Nanobody variants against a DUF4440 domain-containing protein

The target was a DUF4440 domain-containing protein from Actinomycetes.

Target sequence: MVKNQLPDAPTEAVEQIEALFEEIYAAWADNDADAFVASYRDDATVVMPGVYHRNKEEIRASMAAGFRGPLKGSRAVDEPMGIRVLGNGTAIVASKAGILMAGESELPAGREVIATWVLVREDGNWFVASYANAPAH

Starting nanobody, numbered sequentially along the chain: EVQLVESGGGLVQPGGSLTLSCAASGSTSSIIYMAWYRQAPGKKRELVAGILWKWLKLYMDSVKGRFTISRDNAKNSVYLQMNSLRAEDTAVYYCAAVLIRSDPPDYWGQGTLVTVSS

Here is the predicted structure of the unmutated complex.
């Protein structure tokens, strides 16, 4: 049976999506909430256990609150498990991710999440339309 | 408007345990971050433990493995279980909250004193 059934994404789209992730996580490492959401749609959503952010400003405000306190000096690690380019300017990324707090060199057990990103291409650029995660374990 | 009320402080011997509680009231559905800070005499207030997004638990290095933060969503309460207490844990402990609409100011409780001594 098929183990590699997800079609490979076109090289250009995959490279653009990987660059988008690099920008997002560089903004995280700079603890810059405005830069973090710069490539999010105005109507982007985030869903996490017990959390629903309904738009870009709520997402920005949540990240800004985190960067003022518990996420100060943090960075994220994100390892895509698959990138699916669906055509018509839509992509879905499944990833395994976690947050490294200031001074941590390894992700502590039990902090890993699995996530789905929905990305849309508009005017030649990719934007985050939706993000959701759940505990990996 | 959010109000925070701490309880559970007291005097305890080294190696002992205490549970601190923080009850939140008011517009609590907007709270994105709740945390415990502490301040010992002559020292700056420092983060002890926090919960971001109702699930992401964070601890300062010196309390990892000894302290556990938890949240009771039904009571809008956050707890700090403090085990294996040491003299250096002596401080006033403050509960703090940040709302998602996230203009300053942070909301703070009045503090509860924990004294660890023989």
């Amino acid at each position: 049976m098929v183990k590699n059934q997800l079609p490979d994404a076109p090289t250009e789209a995959v490279e653009q999506i990987e660059a988008l992730f690099e920008e997002i996580y560089a903004a995280w490492a700079d603890n810059d909430a405005d830069a973090f959401v710069a490539s999010y749609r105005d109507d982007a959503t985030v869903v996490m256990p017990g959390v629903y952010h309904r738009n870009k400003e709520e997402i920005r405000a949540s990240m800004a609150a985190g960067f003022r306190g518990p996420l100060k000096g943090s960075r994220a690690v994100d390892e895509p498990m698959g990138i699916r380019v669906l055509g018509n300017g839509t992509a879905i990324v499944a990833s395994k991710a976690g947050i490294l707090m200031a001074g941590e060199s390894e992700l502590p057990a039990g902090r890993e999440v699995i996530a789905t990103w929905v990305l849309v291409r508009e005017d030649g650029n990719w934007f985050v339309a939706s993000y959701a995660n759940a505990p990996a374990h | 408007e959010v109000q925070l009320v701490e309880s559970g402080g007291g005097l305890v011997q080294p190696g002992g345990s205490l549970t601190l509680s923080c009850a939140a009231s008011g517009s609590t559905s907007s709270i994105i971050y709740m945390a415990w800070y502490r301040q010992a005499p002559g020292k700056k207030r420092e983060l002890v433990a926090g919960i971001l997004w109702k699930w992401l638990k964070l601890y300062m290095d010196s309390v990892k493995g000894r302290f556990t933060i938890s949240r009771d969503n039904a009571k809008n309460s956050v707890y700090l279980q403090m085990n294996s207490l040491r003299a250096e844990d002596t401080a006033v402990y403050y509960c703090a909250a940040v709302l998602i609409r996230s203009d300053p100011p942070d909301y703070w409780g009045q503090g509860t004193l924990v004294t660890v001594s023989s």

All structures and outcomes below were computed predictions, and none was tested at the bench.

The first mutant combined I32S in CDR1 with I100Y and D106E in CDR3. In the starting binder, I32 grazed target H53, S62 and A65, I100 lay against target H53 and E58, and D106 formed a salt bridge with target R68. The combination was predicted to be severely damaging, and the starting design remained the incumbent, the best so far. The mutant could not be placed reliably on the target, so there were no new contacts to show which replacement was responsible.

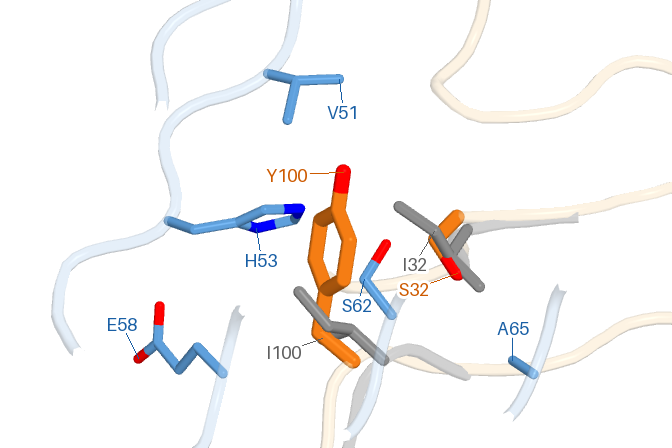
Binder replacements I100Y and I32S near target H53, E58, S62 and A65, with old side chains in gray, new ones in orange and target residues in blue. Only one of the repeated predictions is pictured each time, with dashes for its possible hydrogen bonds; the text follows the consensus of the predictions, so the two can differ.

The second mutant carried Y33N, W55Y and S102D. Binder Y33 in CDR1 had rested on target P70, and W55 in CDR2 on target M48, P49 and V113, while S102 in CDR3 had no stable partner. This was a far poorer predicted binder, with no dependable pose. Shrinking two aromatic residues that covered nonpolar surface may have been the cause, though their effects were not separated.

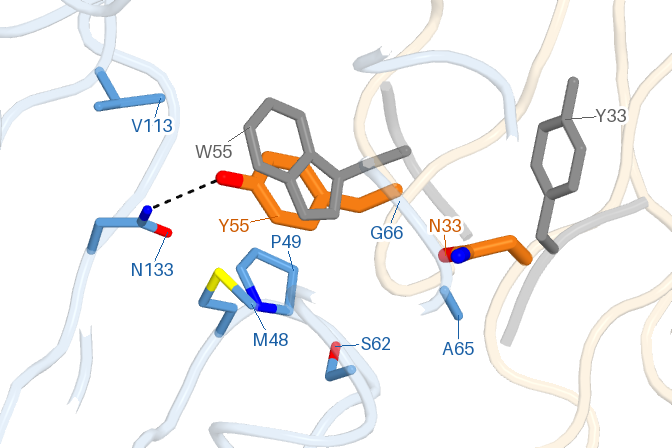
Binder W55Y and Y33N, with target M48, P49, S62, G66 and V113.

Next came I32T, W55T and I100Y, which altered the binder's light touch on target H53, S62 and A65, its cover over M48, P49 and V113, and its packing against H53 and E58, respectively. The set was predicted to be damaging, and its placement was uncertain. Threonine could hardly have spanned the hydrophobic patch beneath binder W55, which offered one possible explanation.

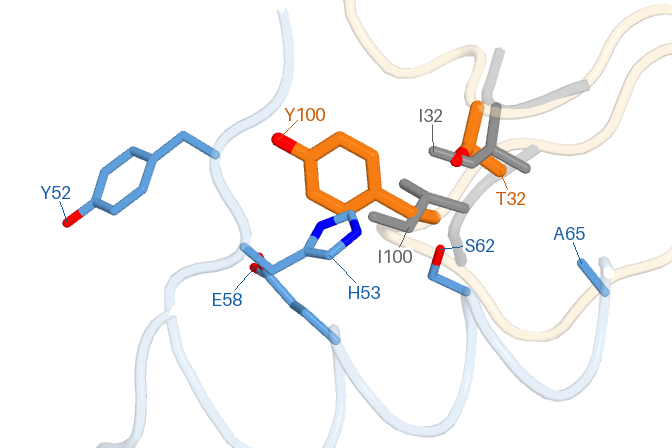
Binder I100Y and I32T beside target H53, E58, S62 and A65.

L99T, R101Q and S102G changed three CDR3 residues, none of which had held a steady contact with the target. The mutant was a better predicted binder and became the incumbent. Binder T99 now brushed target A65 and R68, G102 brushed R68, and Q101 remained free. Elsewhere, binder I32 settled against target S62 and A65, and K54 gained a hydrogen bond to the backbone of target G50, while I100 left target H53. Since the new residues touched so little, the benefit may have come from a change in loop shape that seated other residues better.

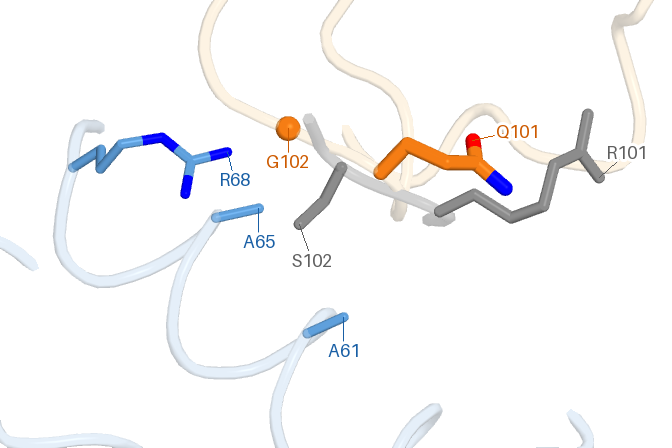
Binder S102G and R101Q near target A61, A65 and R68.

On that background, I32V and G102R were combined with W53V in CDR2. Binder I32 had lain against target S62 and A65, and G102 had just reached target R68. Binder W53 had nestled among target M48, M63 and L71 while hydrogen bonding to S62. The replacements were predicted to be highly damaging, and no credible complex emerged. Valine has neither the reach nor the hydrogen bond donor of tryptophan, although the other changes may also have contributed.

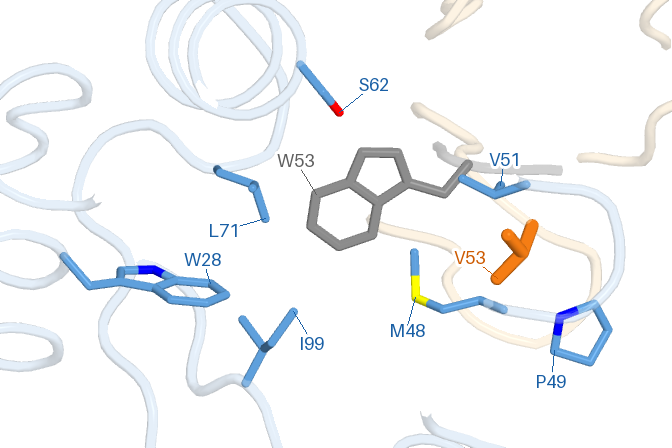
Binder W53V amid target W28, M48, V51, S62 and L71.

Another mutant joined L52F, W53M and D103N. Binder L52 in CDR2 had contacted target P70 and L71, next to W53 in its site at target M48, S62, M63 and L71, and D103 in CDR3 had skimmed target R68. The result was a much poorer predicted binder that lacked a reliable pose. Crowding from phenylalanine and loss of the indole ring were both plausible causes.

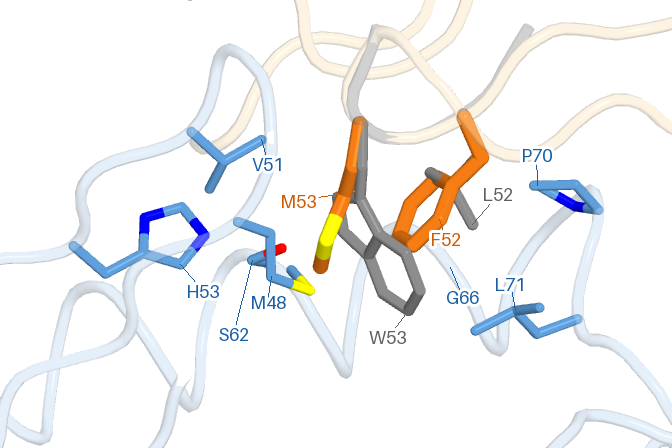
Binder W53M and L52F, with target M48, S62, P70 and L71.

W53N was then made alone, putting a small amide where the binder's indole had met target M48, S62, M63 and L71. It was predicted to be severely damaging, and the nanobody found no well-defined position. Asparagine can donate a hydrogen bond, but it was probably too short and too polar for a site lined with methionine and leucine.

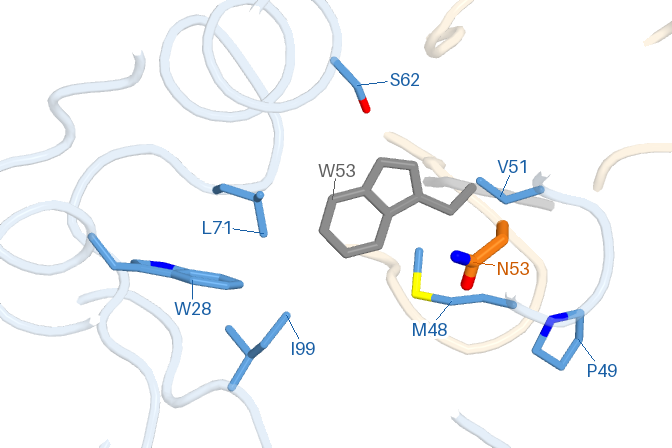
Binder W53N surrounded by target W28, M48, V51, S62 and L71.

T28I and Y33F in CDR1 were tried with the reversion T99L. Binder T28 had made no lasting contact, Y33 had sat on target P70, and T99 had lightly touched target A65 and R68. These replacements were predicted to be tolerated, with no clear gain, so the incumbent stayed. Binder F33 still sat on target P70, I28 and L99 had no steady partners, and I32 lost its packing on target A65. In this pose, the ring at binder position 33 appeared to matter more than its hydroxyl.

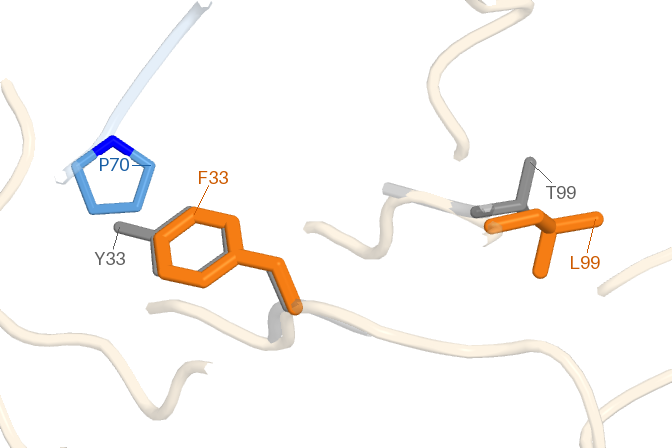
Binder Y33F and T99L, shown with target P70.

D103Q removed the negative charge from a binder residue in glancing contact with target R68. The mutant was an equivalent predicted binder and was not kept. Glutamine touched the arginine just as lightly, suggesting that the charge contributed little at this stage.

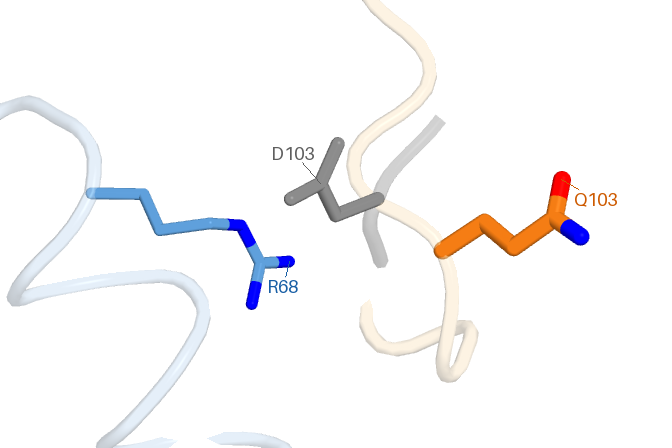
Binder D103Q next to target R68.

D103Y put an aromatic ring in place of the same aspartate at the fringe of target R68. This replacement was predicted to be damaging. Tyrosine packed against the arginine more fully than aspartate or glutamine had, so the contacts did not explain the decline. Closer contact alone was no guarantee of a better prediction.

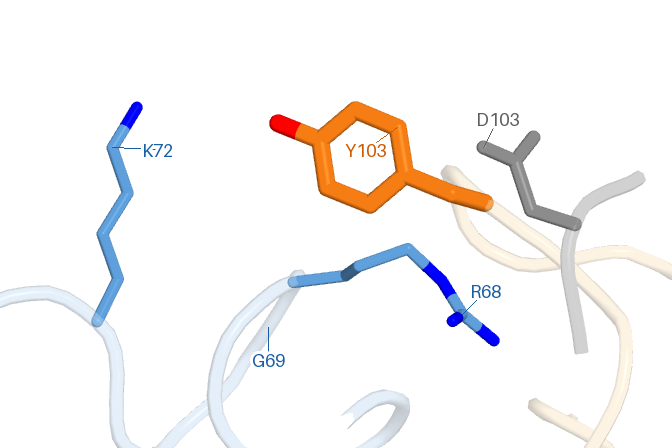
Binder D103Y beside target R68, G69 and K72.

W53M was also tested by itself, exchanging the binder ring that touched target M48, M63 and L71 and bonded to S62 for a flexible, nonpolar chain. It gave a far poorer predicted binder with no trustworthy pose. This replacement was thus enough to cause a large loss without L52F or D103N, and hydrophobicity alone seemed insufficient for the site.

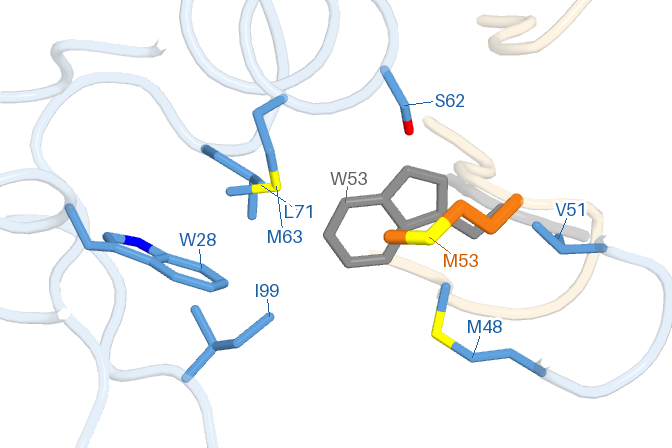
Binder W53M among target M48, V51, S62, M63 and L71.

W53L offered a branched aliphatic side chain to the tryptophan's partners, target M48, S62, M63 and L71. Leucine was predicted to be very damaging as well, and the complex could not be modelled with confidence. Together with asparagine and methionine, it suggested that the site needed the broad, flat indole, perhaps along with its hydrogen bond.

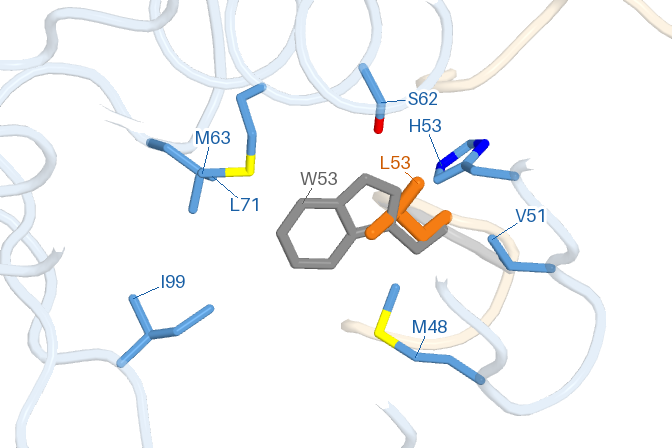
Binder W53L facing target M48, S62, M63 and L71.

I100Y, previously seen only in combinations, was made alone where the incumbent's isoleucine leaned on target A61. It was predicted to be tolerated but did not displace the incumbent. Binder Y100 lay against target A61 and S62 and made a backbone hydrogen bond to target R68, while binder K54 lost both its packing and its hydrogen bond at target G50. The gains and losses may have cancelled. The result also hinted that the earlier I100Y mutants had suffered from their other replacements, although their background differed.

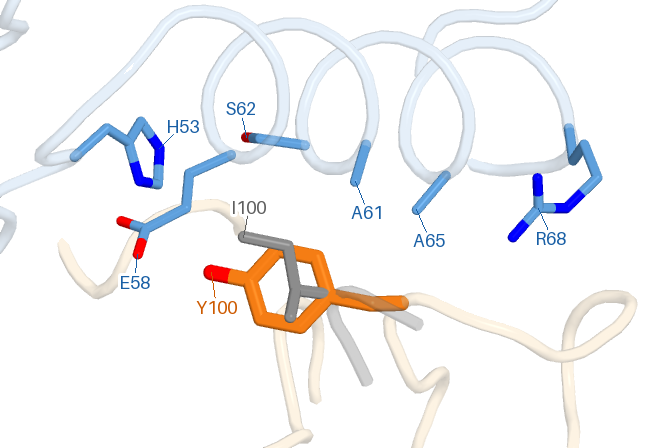
Binder I100Y near target A61, S62, A65 and R68.

W53Y, W55G and L58T all fell in CDR2. Binder W53 had occupied its site by target M48, S62, M63 and L71, W55 had covered target M48, P49 and V113, and L58 had touched target P70 and M101. The mutant was a much poorer predicted binder, without a settled pose. Stripping so much nonpolar surface from one loop probably undermined the interface, but tyrosine at position 53 could not be judged separately.

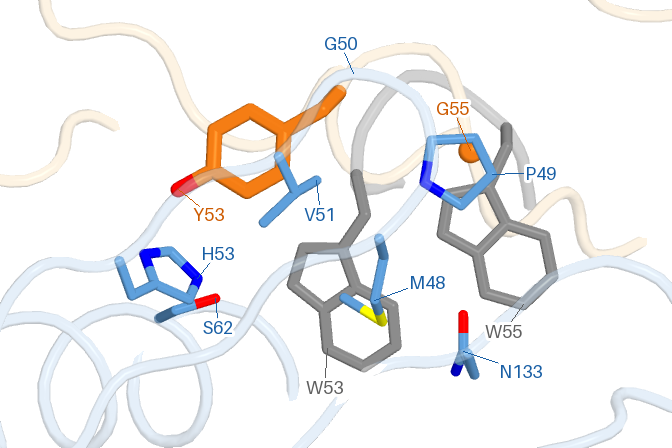
Binder W53Y and W55G, with target M48, P49, G50, V51 and S62.

S30D, K54S and V98W placed one replacement in each CDR. Binder S30 had no regular partner, K54 had packed against target G50 and bonded to its backbone, and V98 had only grazed target A65. The set was predicted to be strongly advantageous, and all three replacements passed into the new incumbent. Binder W98 spread over target A65, G69 and P70, S54 lightly touched target P49 and G50, and D30 made no steady contact. Binder Y33 gained hydrogen bonds to the side chain and backbone of target S62, I32 moved from target S62 and A65 to V51, and L58 came away from target P70. Filling the space where the target's helix runs into a loop may have helped, as may the new bonds, but no single replacement could be credited.

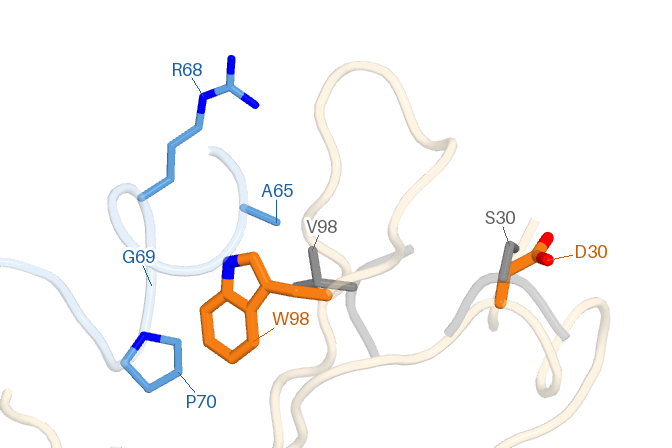
Binder V98W and S30D, with target A65, R68, G69 and P70.

Y33W, S54T and Y59K followed. Binder Y33 had been hydrogen bonded to target S62 and packed against S62, A65, G66 and P70. In CDR2, S54 had brushed target P49 and G50, and Y59 had brushed target E104. This mutant was a far poorer predicted binder. Its W33 kept only target P70, T54 bonded to the backbone of target P49, and K59 had no stable contact. Packing was also lost between binder I32 and target V51, binder L47 and target P70, and binder W55 and target P135. The larger ring may have fitted poorly against the helix and dislodged its neighbors, though it was not tested alone.

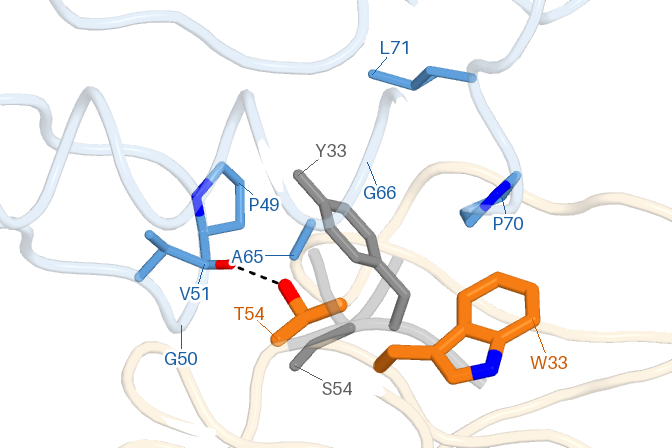
Binder Y33W and S54T near target P49, G50, A65, G66 and P70.

W98Q exchanged the binder tryptophan lying across target A65, G69 and P70 for a slimmer, polar residue. It was predicted to be advantageous, and the mutant became the incumbent. Binder Q98 formed a hydrogen bond to the backbone of target A65, and the pose shifted. Binder I32 returned from target V51 to S62 and A65, L56 gained packing on target M101, and Y33 gave up its bonds to target S62. Backbone carbonyls near the end of a helix are often free to accept a hydrogen bond, which may explain why an amide suited this spot better than a bulky ring.

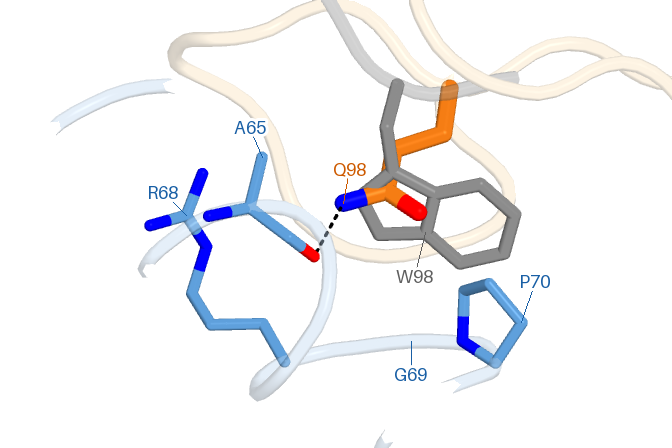
Binder W98Q beside target A65, R68, G69 and P70.

I32L, W53F and D103T were made together. In the incumbent, I32 rested on target S62 and A65, W53 contacted target M48, V51, M63 and L71 and bonded to S62, and D103 now formed a salt bridge with target R68. The mutant was a poorer predicted binder. Its F53 retained target M48, V51 and L71 but lost M63 and the hydrogen bond, L32 kept only target A65, and T103 had no steady partner. Binder L56 also parted from target I99, and binder I100 from target S62. Phenylalanine seemed a partial substitute for the indole, but the lost salt bridge or altered helix packing could equally have mattered.

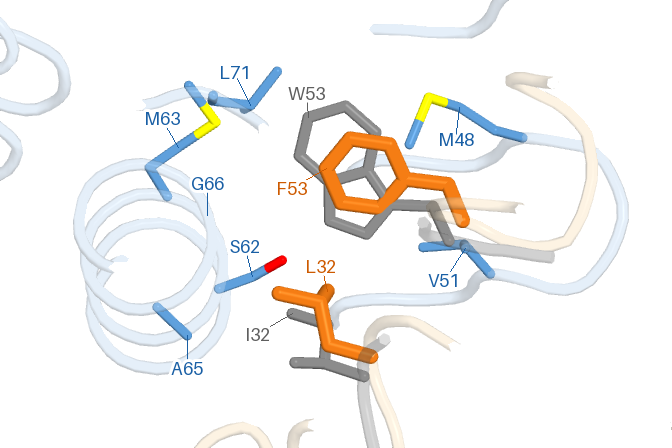
Binder W53F and I32L among target M48, V51, S62, M63, A65 and L71.

The best design overall was the W98Q mutant, which differed from the start by S30D, K54S, V98Q, L99T, R101Q and S102G. It was a far better predicted binder than the starting nanobody, and its interface was modelled with confidence.

Final sequence: EVQLVESGGGLVQPGGSLTLSCAASGSTSDIIYMAWYRQAPGKKRELVAGILWSWLKLYMDSVKGRFTISRDNAKNSVYLQMNSLRAEDTAVYYCAAQTIQGDPPDYWGQGTLVTVSS

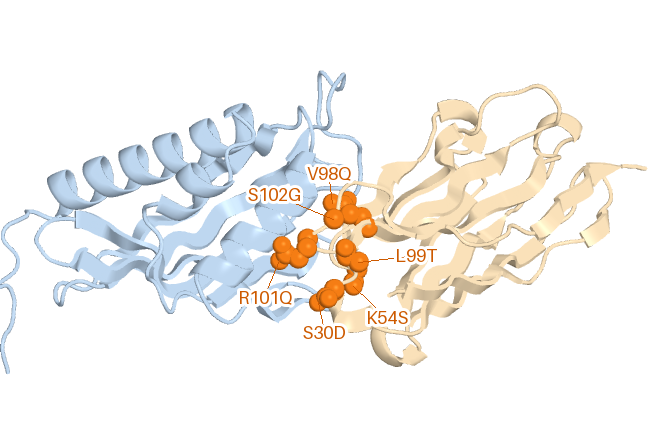
The whole final complex, with the target in pale blue, the binder in pale orange and the side chains that differ from the start as orange spheres.

The predictions favored a binder built around a hydrophobic CDR2. The clearest preference was for tryptophan at position 53, packed among target M48, V51, M63 and L71 and hydrogen bonded to S62. Around it, binder W55 covered target M48, P49 and V113, and leucines 52, 56 and 58 between them covered target P70, L71, I99, M101 and R111, though none of these binder positions was varied alone. In CDR1, the favored arrangement had isoleucine at 32 against the target helix and a tyrosine at 33 on target P70, where phenylalanine was tolerated in an earlier background.

In CDR3, the predictions favored glutamine at 98, bonded to the backbone of target A65, and a sizeable side chain such as isoleucine at 100, against target A61 and S62. The loop gathered around target R68 through backbone hydrogen bonds from binder I100 and G102, a salt bridge from D103 and packing by P104. The changes to avoid were smaller, nonaromatic residues at 53 and tyrosine at 103. On the weaker evidence of combined replacements, the predictions also disfavored shrinking binder W55 or putting asparagine or tryptophan at 33.